The target is J4209_02435, a UPF0248 protein from Archaea. Its binding site lies mostly on strands, with loops and helical residues also contributing, and the binder is a nanobody.

Target sequence: MISIKDLLNKIKWDKKEDPSDYTIVYKDRVEGKYKEMAYNDIKKIEGTFMVLDRGGEEVNIPLHRVKQVRKNWLVIWNREKV

Starting nanobody, numbered sequentially along the chain: EVQLVESGGGLVQPGGSLRLSCAASGFTFSDHNMYWVRQAPGKGLEWVSEIQGGSGRTKYPDSVKGRFTISRDNAKNTLYLQMNSLRPEDTAVYYCAKLDVDEDGKYHQYRGQGTLVTVSS

Predicted starting complex, target first:
Amino acid sequence: MISIKDLLNKIKWDKKEDPSDYTIVYKDRVEGKYKEMAYNDIKKIEGTFMVLDRGGEEVNIPLHRVKQVRKNWLVIWNREKV
Amino acid sequence: EVQLVESGGGLVQPGGSLRLSCAASGFTFSDHNMYWVRQAPGKGLEWVSEIQGGSGRTKYPDSVKGRFTISRDNAKNTLYLQMNSLRPEDTAVYYCAKLDVDEDGKYHQYRGQGTLVTVSS
Repeated sequence: MISIKDLLNKIKWDKKEDPSDYTIVYKDRVEGKYKEMAYNDIKKIEGTFMVLDRGGEEVNIPLHRVKQVRKNWLVIWNREKV
Repeated sequence: EVQLVESGGGLVQPGGSLRLSCAASGFTFSDHNMYWVRQAPGKGLEWVSEIQGGSGRTKYPDSVKGRFTISRDNAKNTLYLQMNSLRPEDTAVYYCAKLDVDEDGKYHQYRGQGTLVTVSS
């Protein structure tokens, strides 16, 4: 299975991909629940983090918290718990 | 318990319009992306539309773009699909749907009973 970092980079740089098709599902440690966000709301990928803008501040979310990636209705990547 | 109840289907002529509704309960509606999917007779499930929980941004496949409009009313926990310029190939059972993921990383697909749309002269 492709790594989450490689998948997110593929969505960004592969000209055959439309980033607006993609939803990221991640665990939010502050609210303790899963959040669904548009791929296009990712400001940048740095190392093992994705950087988001929340209320005018950058927030770093570790990529290991990403549980699922969807292309429209289809789940195309899913992190299973060991 | 997640419940999704579709309504508003019926028989229309080609070129006609319908508005579908989906009443949602048992989850925090505004936190979730919502979907319309459809199943034509003898065929598999086809994605028709998506609306995001946060931003409200919408997405459509080319087959319905410009003719269908998804919308939501988070205060009423209701999802809508406005269908215009209907064609015979739009004939299907239409389902309101959401996706979820459990702590084991398995995803779940929730959808209602569906509402039948028949487009025929």

All structures and binding changes here are computed, not measured. At the outset, binder Y35, V37, W47, A97, L99 and Q109 gather around target W73. Binder N33 hydrogen-bonds to target T23 and E36, while binder K59 pairs with target D18 and D21. Each round makes one swap in the best design so far and is compared with it.

The first round, Y35→W in CDR1, is predicted to give a far worse binder. The tyrosine hydrogen-bonds to target R70 and rests against W73. With tryptophan, no reliable complex emerges, perhaps because the larger ring cannot fit the same way.

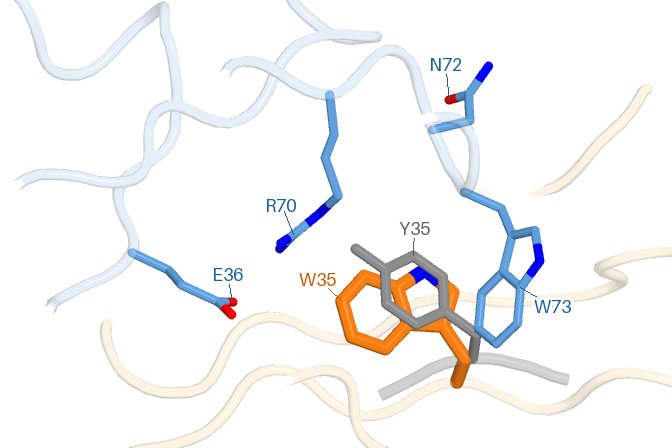
Y35→W with the old side chain gray, the new one orange, and target E36, R70, N72 and W73 blue. The close-ups each come from a single predicted structure, whose polar contacts are dashed; the text goes by what most predictions agree on, which may be fewer bonds.

With D104→N in CDR3, predicted association seems to hold. The aspartate only grazes target E80 and K81. The amide makes a hydrogen bond to K81, but this brings no evident advantage, so the aspartate stays.

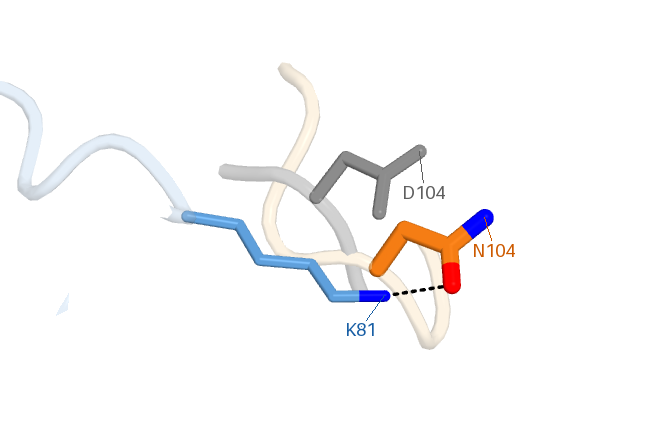
D104→N beside target K81.

D104→Y leaves modelled engagement comparable to that of the best design so far. The ring merely brushes target K81, suggesting a tolerant position at the rim, and is not kept.

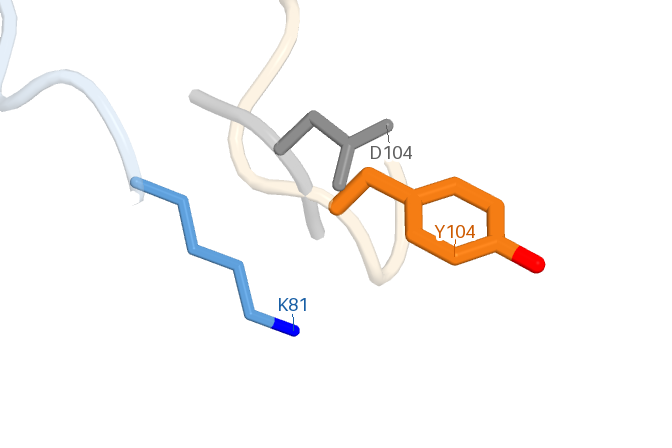
D104→Y beside target K81.

The predicted effect of L99→P in CDR3 is weaker binding. Leucine lies against target R70 and W73, whereas the proline variant cannot be placed with confidence. Proline's shorter reach and constrained backbone could both contribute.

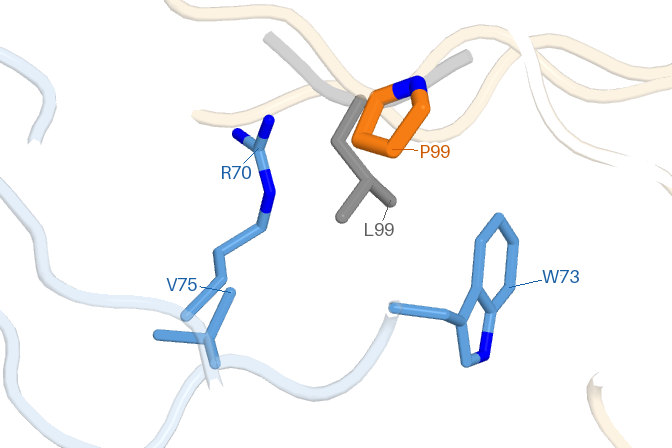
L99→P with target R70, W73 and V75.

For the L99→G variant, computed binding is much weaker. Glycine removes the side chain that meets target R70 and W73, and no dependable binding arrangement is found. Losing that nonpolar bulk plausibly leaves a hole beside the tryptophan.

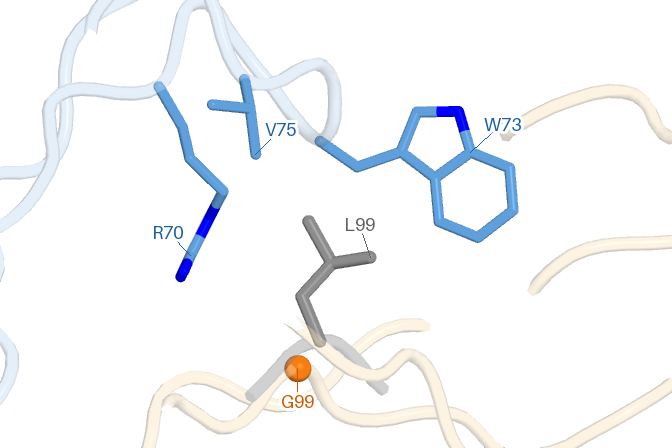
L99→G with target R70, W73 and V75.

D31→Y in CDR1 is expected to make a worse binder. Aspartate forms a salt bridge with target K33, while tyrosine only skims target E36. The ring apparently offers too little packing to replace the charge pair.

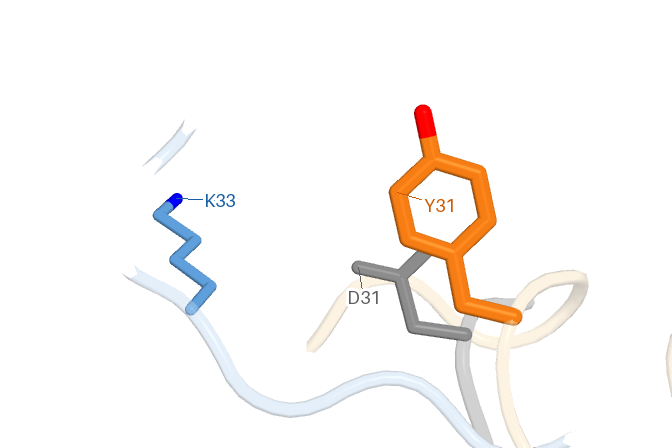
D31→Y beside target K33.

With L99→N, predicted association deteriorates. Asparagine still touches target R70 and W73 and adds a hydrogen bond to the W73 backbone. Elsewhere, binder V101 and Y107 gain packing, but hydrogen bonds from binder E50 to target T23 and binder G105 to target N78 disappear. An amide may simply suit this aromatic neighbourhood less than leucine does.

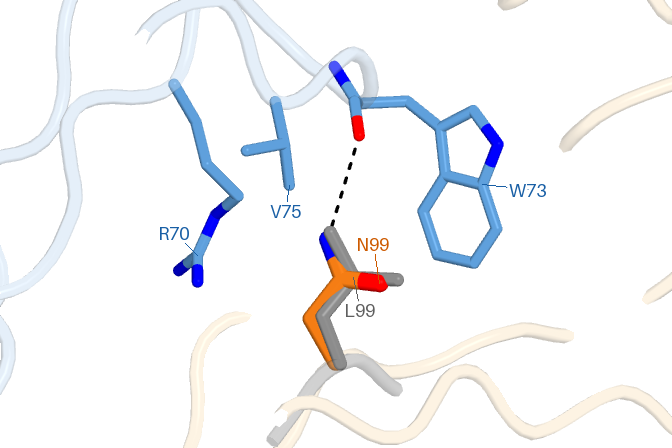
L99→N with target R70, W73 and V75.

L99→D sharply reduces modelled engagement. Leucine's contacts with target R70 and W73 give way to an uncertain complex. Although the arginine might seem an inviting partner, the cost of burying a carboxylate beside tryptophan probably dominates.

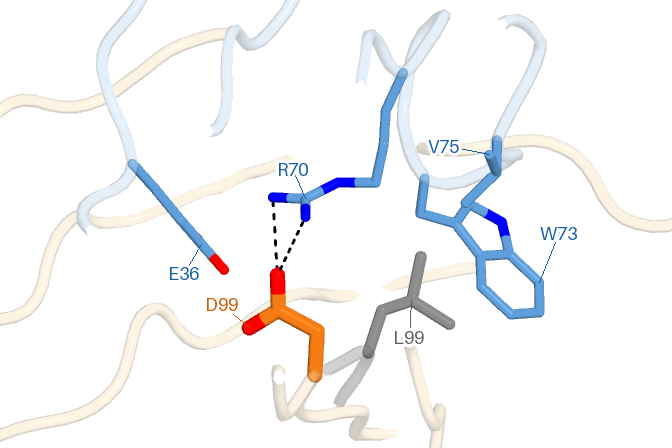
L99→D with target E36, R70, W73 and V75.

The expected effect of Y35→Q is much weaker binding. Glutamine can form hydrogen bonds, as tyrosine does with target R70, but has no ring to lay against W73. No convincing complex results, so polarity alone seems insufficient.

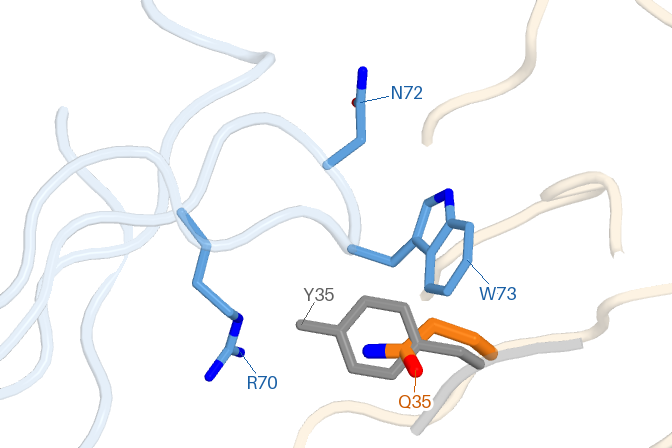
Y35→Q with target R70, N72 and W73.

The N33→S variant, in CDR1, is predicted to bind more weakly. Serine keeps the backbone hydrogen bond to target E36 and adds another bond to it, while binder R57 settles against target A38. However, asparagine's packing against target E36 and its bond to T23 are lost, suggesting that the longer amide is better at spanning the two.

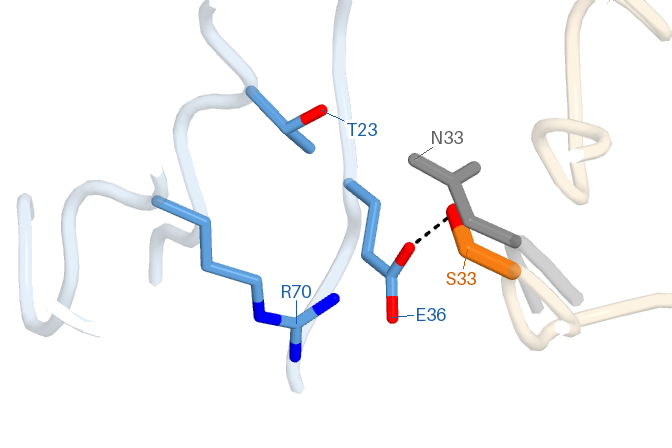
N33→S with target T23, E36 and R70.

K106→D in CDR3 is predicted to yield a far better binder. Lysine scarcely reaches target N78, whereas aspartate forms a salt bridge with target K81. Nearby, binder V101 gains packing against target V25, binder Y107 meets target Q68, and the binder G105 backbone bonds to target K67.

There are losses too: binder D31, Y35 and E50 give up their polar links to target K33, R70 and T23, respectively. The charge reversal appears to seat CDR3 better against a lysine-bearing surface, outweighing those losses. This becomes the best design so far.

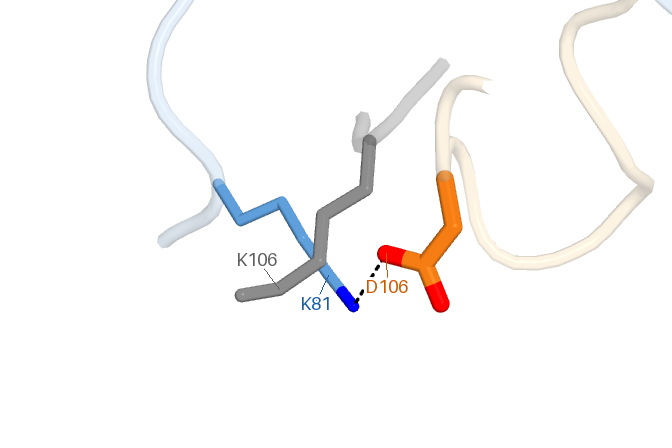
K106→D beside target K81, with the old binder laid onto the new pose.

With Y107→L in CDR3, modelled association deteriorates badly. Tyrosine covers target Q68 and V75, while leucine retains only V75. Binder V101 and G105 also lose their contacts with target K67, so the ring may help position the surrounding loop.

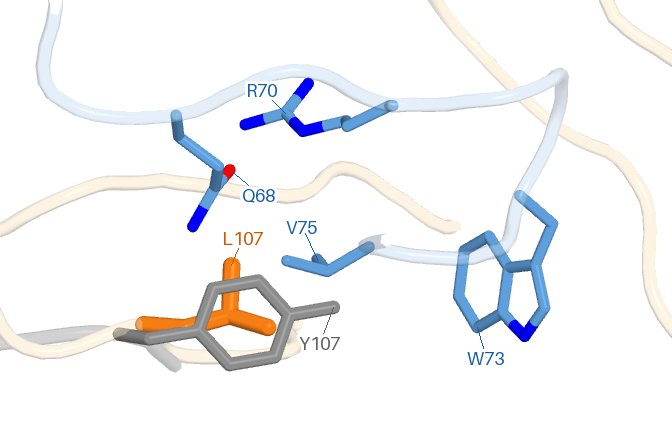
Y107→L with target Q68, R70, W73 and V75.

Y107→A reduces predicted engagement. Alanine likewise keeps target V75 and loses Q68. Binder D106 parts from target K81 and binder V101 from target V25, but binder H32, Y35 and R57 gain polar links to target E36, R70 and D41, respectively. That compensation may explain why alanine costs less than leucine.

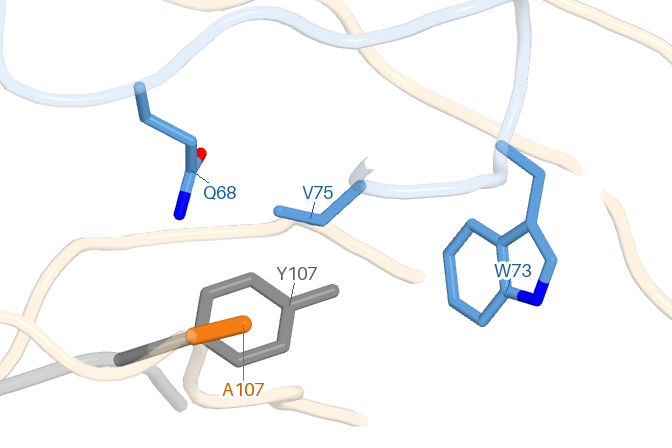
Y107→A with target Q68, W73 and V75.

The computed result of Y35→I is much weaker binding. In this background tyrosine rests against target W73 without the R70 hydrogen bond, yet isoleucine gives no trustworthy complex. Hydrophobicity alone does not seem to replace the ring's shape.

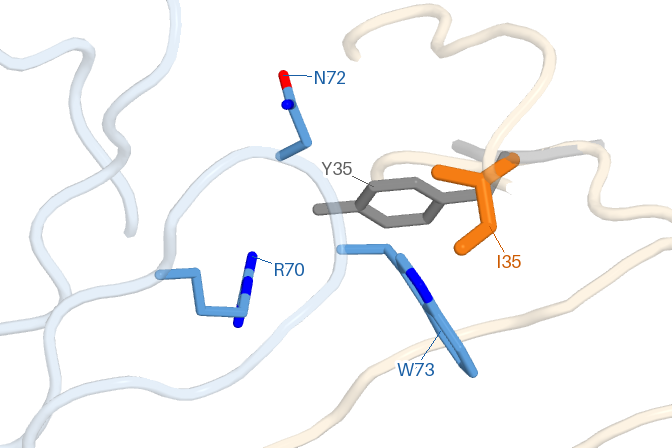
Y35→I with target R70, N72 and W73.

For the E50→L variant, in CDR2, computed binding is stronger. Glutamate makes only glancing contact with target T23 and N72, and leucine just brushes N72, so the contacts explain little. One possibility is relief from holding an unpaired charge at the interface. The leucine is carried forward alongside binder D106.

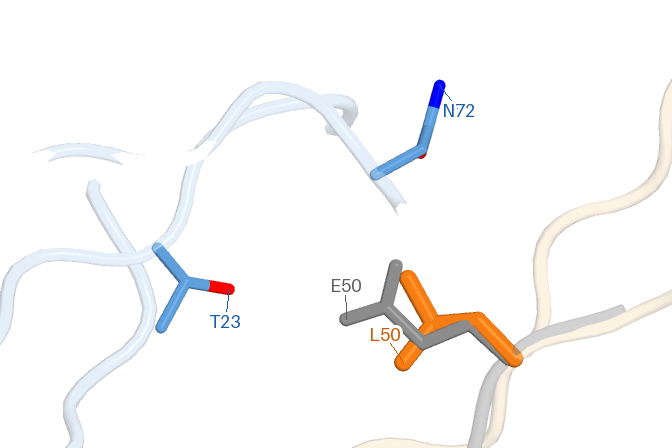
E50→L with target T23 and N72.

E103→D in CDR3 is predicted to be a neutral change. Glutamate grazes target Y34, and aspartate grazes K33 and Y34. The charge is unchanged and neither acid engages firmly, so glutamate stays.

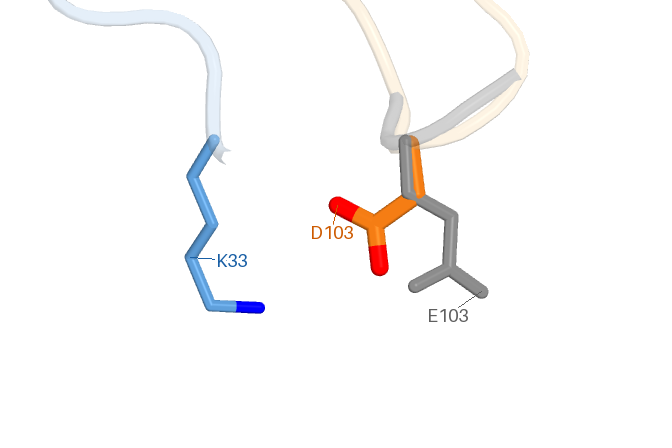
E103→D beside target K33.

With S55→G in CDR2, predicted association improves. Neither residue makes lasting contact with the target, but binder R57 now hydrogen-bonds to target T23 and the S20 backbone, and binder D31 recovers its salt bridge with target K33. Glycine's backbone freedom may let the loop settle more favorably. The swap is kept.

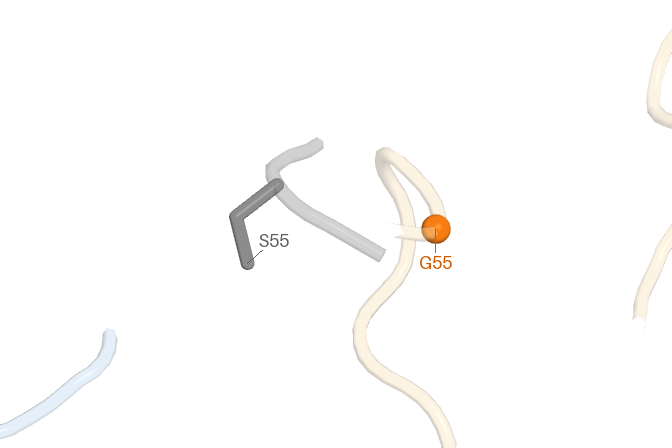
S55→G with the old binder laid onto the new pose and no target residue close enough to draw.

R57→Y in CDR2 lowers modelled engagement. Arginine bonds to target T23 and the S20 backbone while lying against A38, whereas tyrosine only leans on S20. A rigid ring presumably cannot match arginine's flexible reach and multiple hydrogen-bond donors.

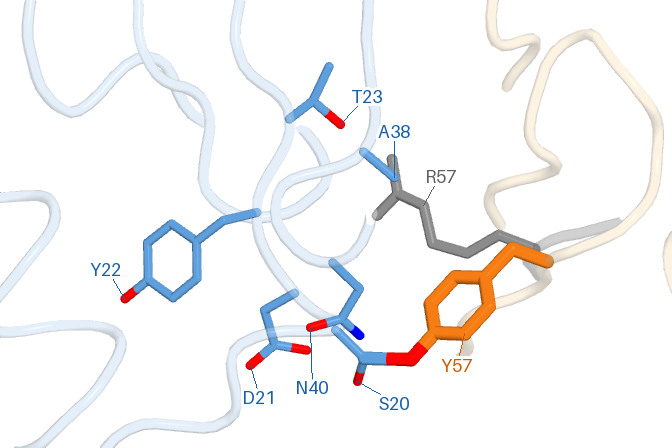
R57→Y with target S20, D21, Y22, T23, A38 and N40.

The expected effect of Y35→T is weaker binding. Threonine still touches target W73, as tyrosine does, but probably covers less of it. The contacts do not explain why the penalty is milder than for the other swaps here, which are made in different backgrounds.

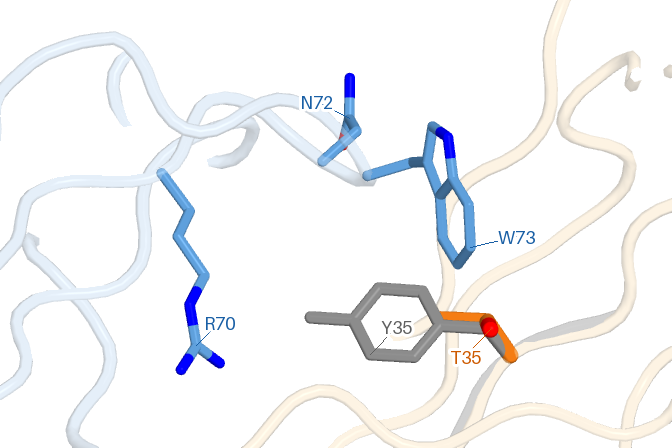
Y35→T with target R70, N72 and W73.

The best design overall combines E50→L, S55→G and K106→D. It has a confidently modelled interface and is predicted to bind far better than the starting nanobody.

Final sequence: EVQLVESGGGLVQPGGSLRLSCAASGFTFSDHNMYWVRQAPGKGLEWVSLIQGGGGRTKYPDSVKGRFTISRDNAKNTLYLQMNSLRPEDTAVYYCAKLDVDEDGDYHQYRGQGTLVTVSS

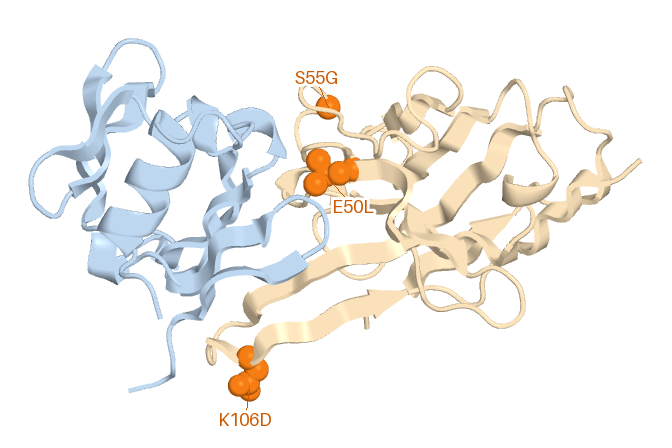
The whole final complex, with the target pale blue, the binder pale orange and the side chains that differ from the start as orange spheres.

The predictions favor a close, largely nonpolar cradle for target W73, built from binder Y35, V37, W47, A97, L99 and Q109. Tyrosine at 35 and leucine at 99 outperform every replacement tried. In CDR3, the preferred binder also has a tyrosine at 107 spanning target Q68 and V75, and an acid at 106 facing target K81.

Around that core, the predictions favor matched polar partners: binder D31 for target K33, binder N33 for target T23 and E36, and binder R57 for target S20 and T23. Binder K59 still pairs with target D18 and D21, though no swap tests it. CDR2 does better with nonpolar leucine at 50 and flexible glycine at 55, while the swaps at binder 103 and 104 make little difference. The changes to avoid, by these predictions, are replacing either tyrosine at 35 or 107, putting a small, polar or charged residue at 99, and trading a well-paired charged side chain for an aromatic ring.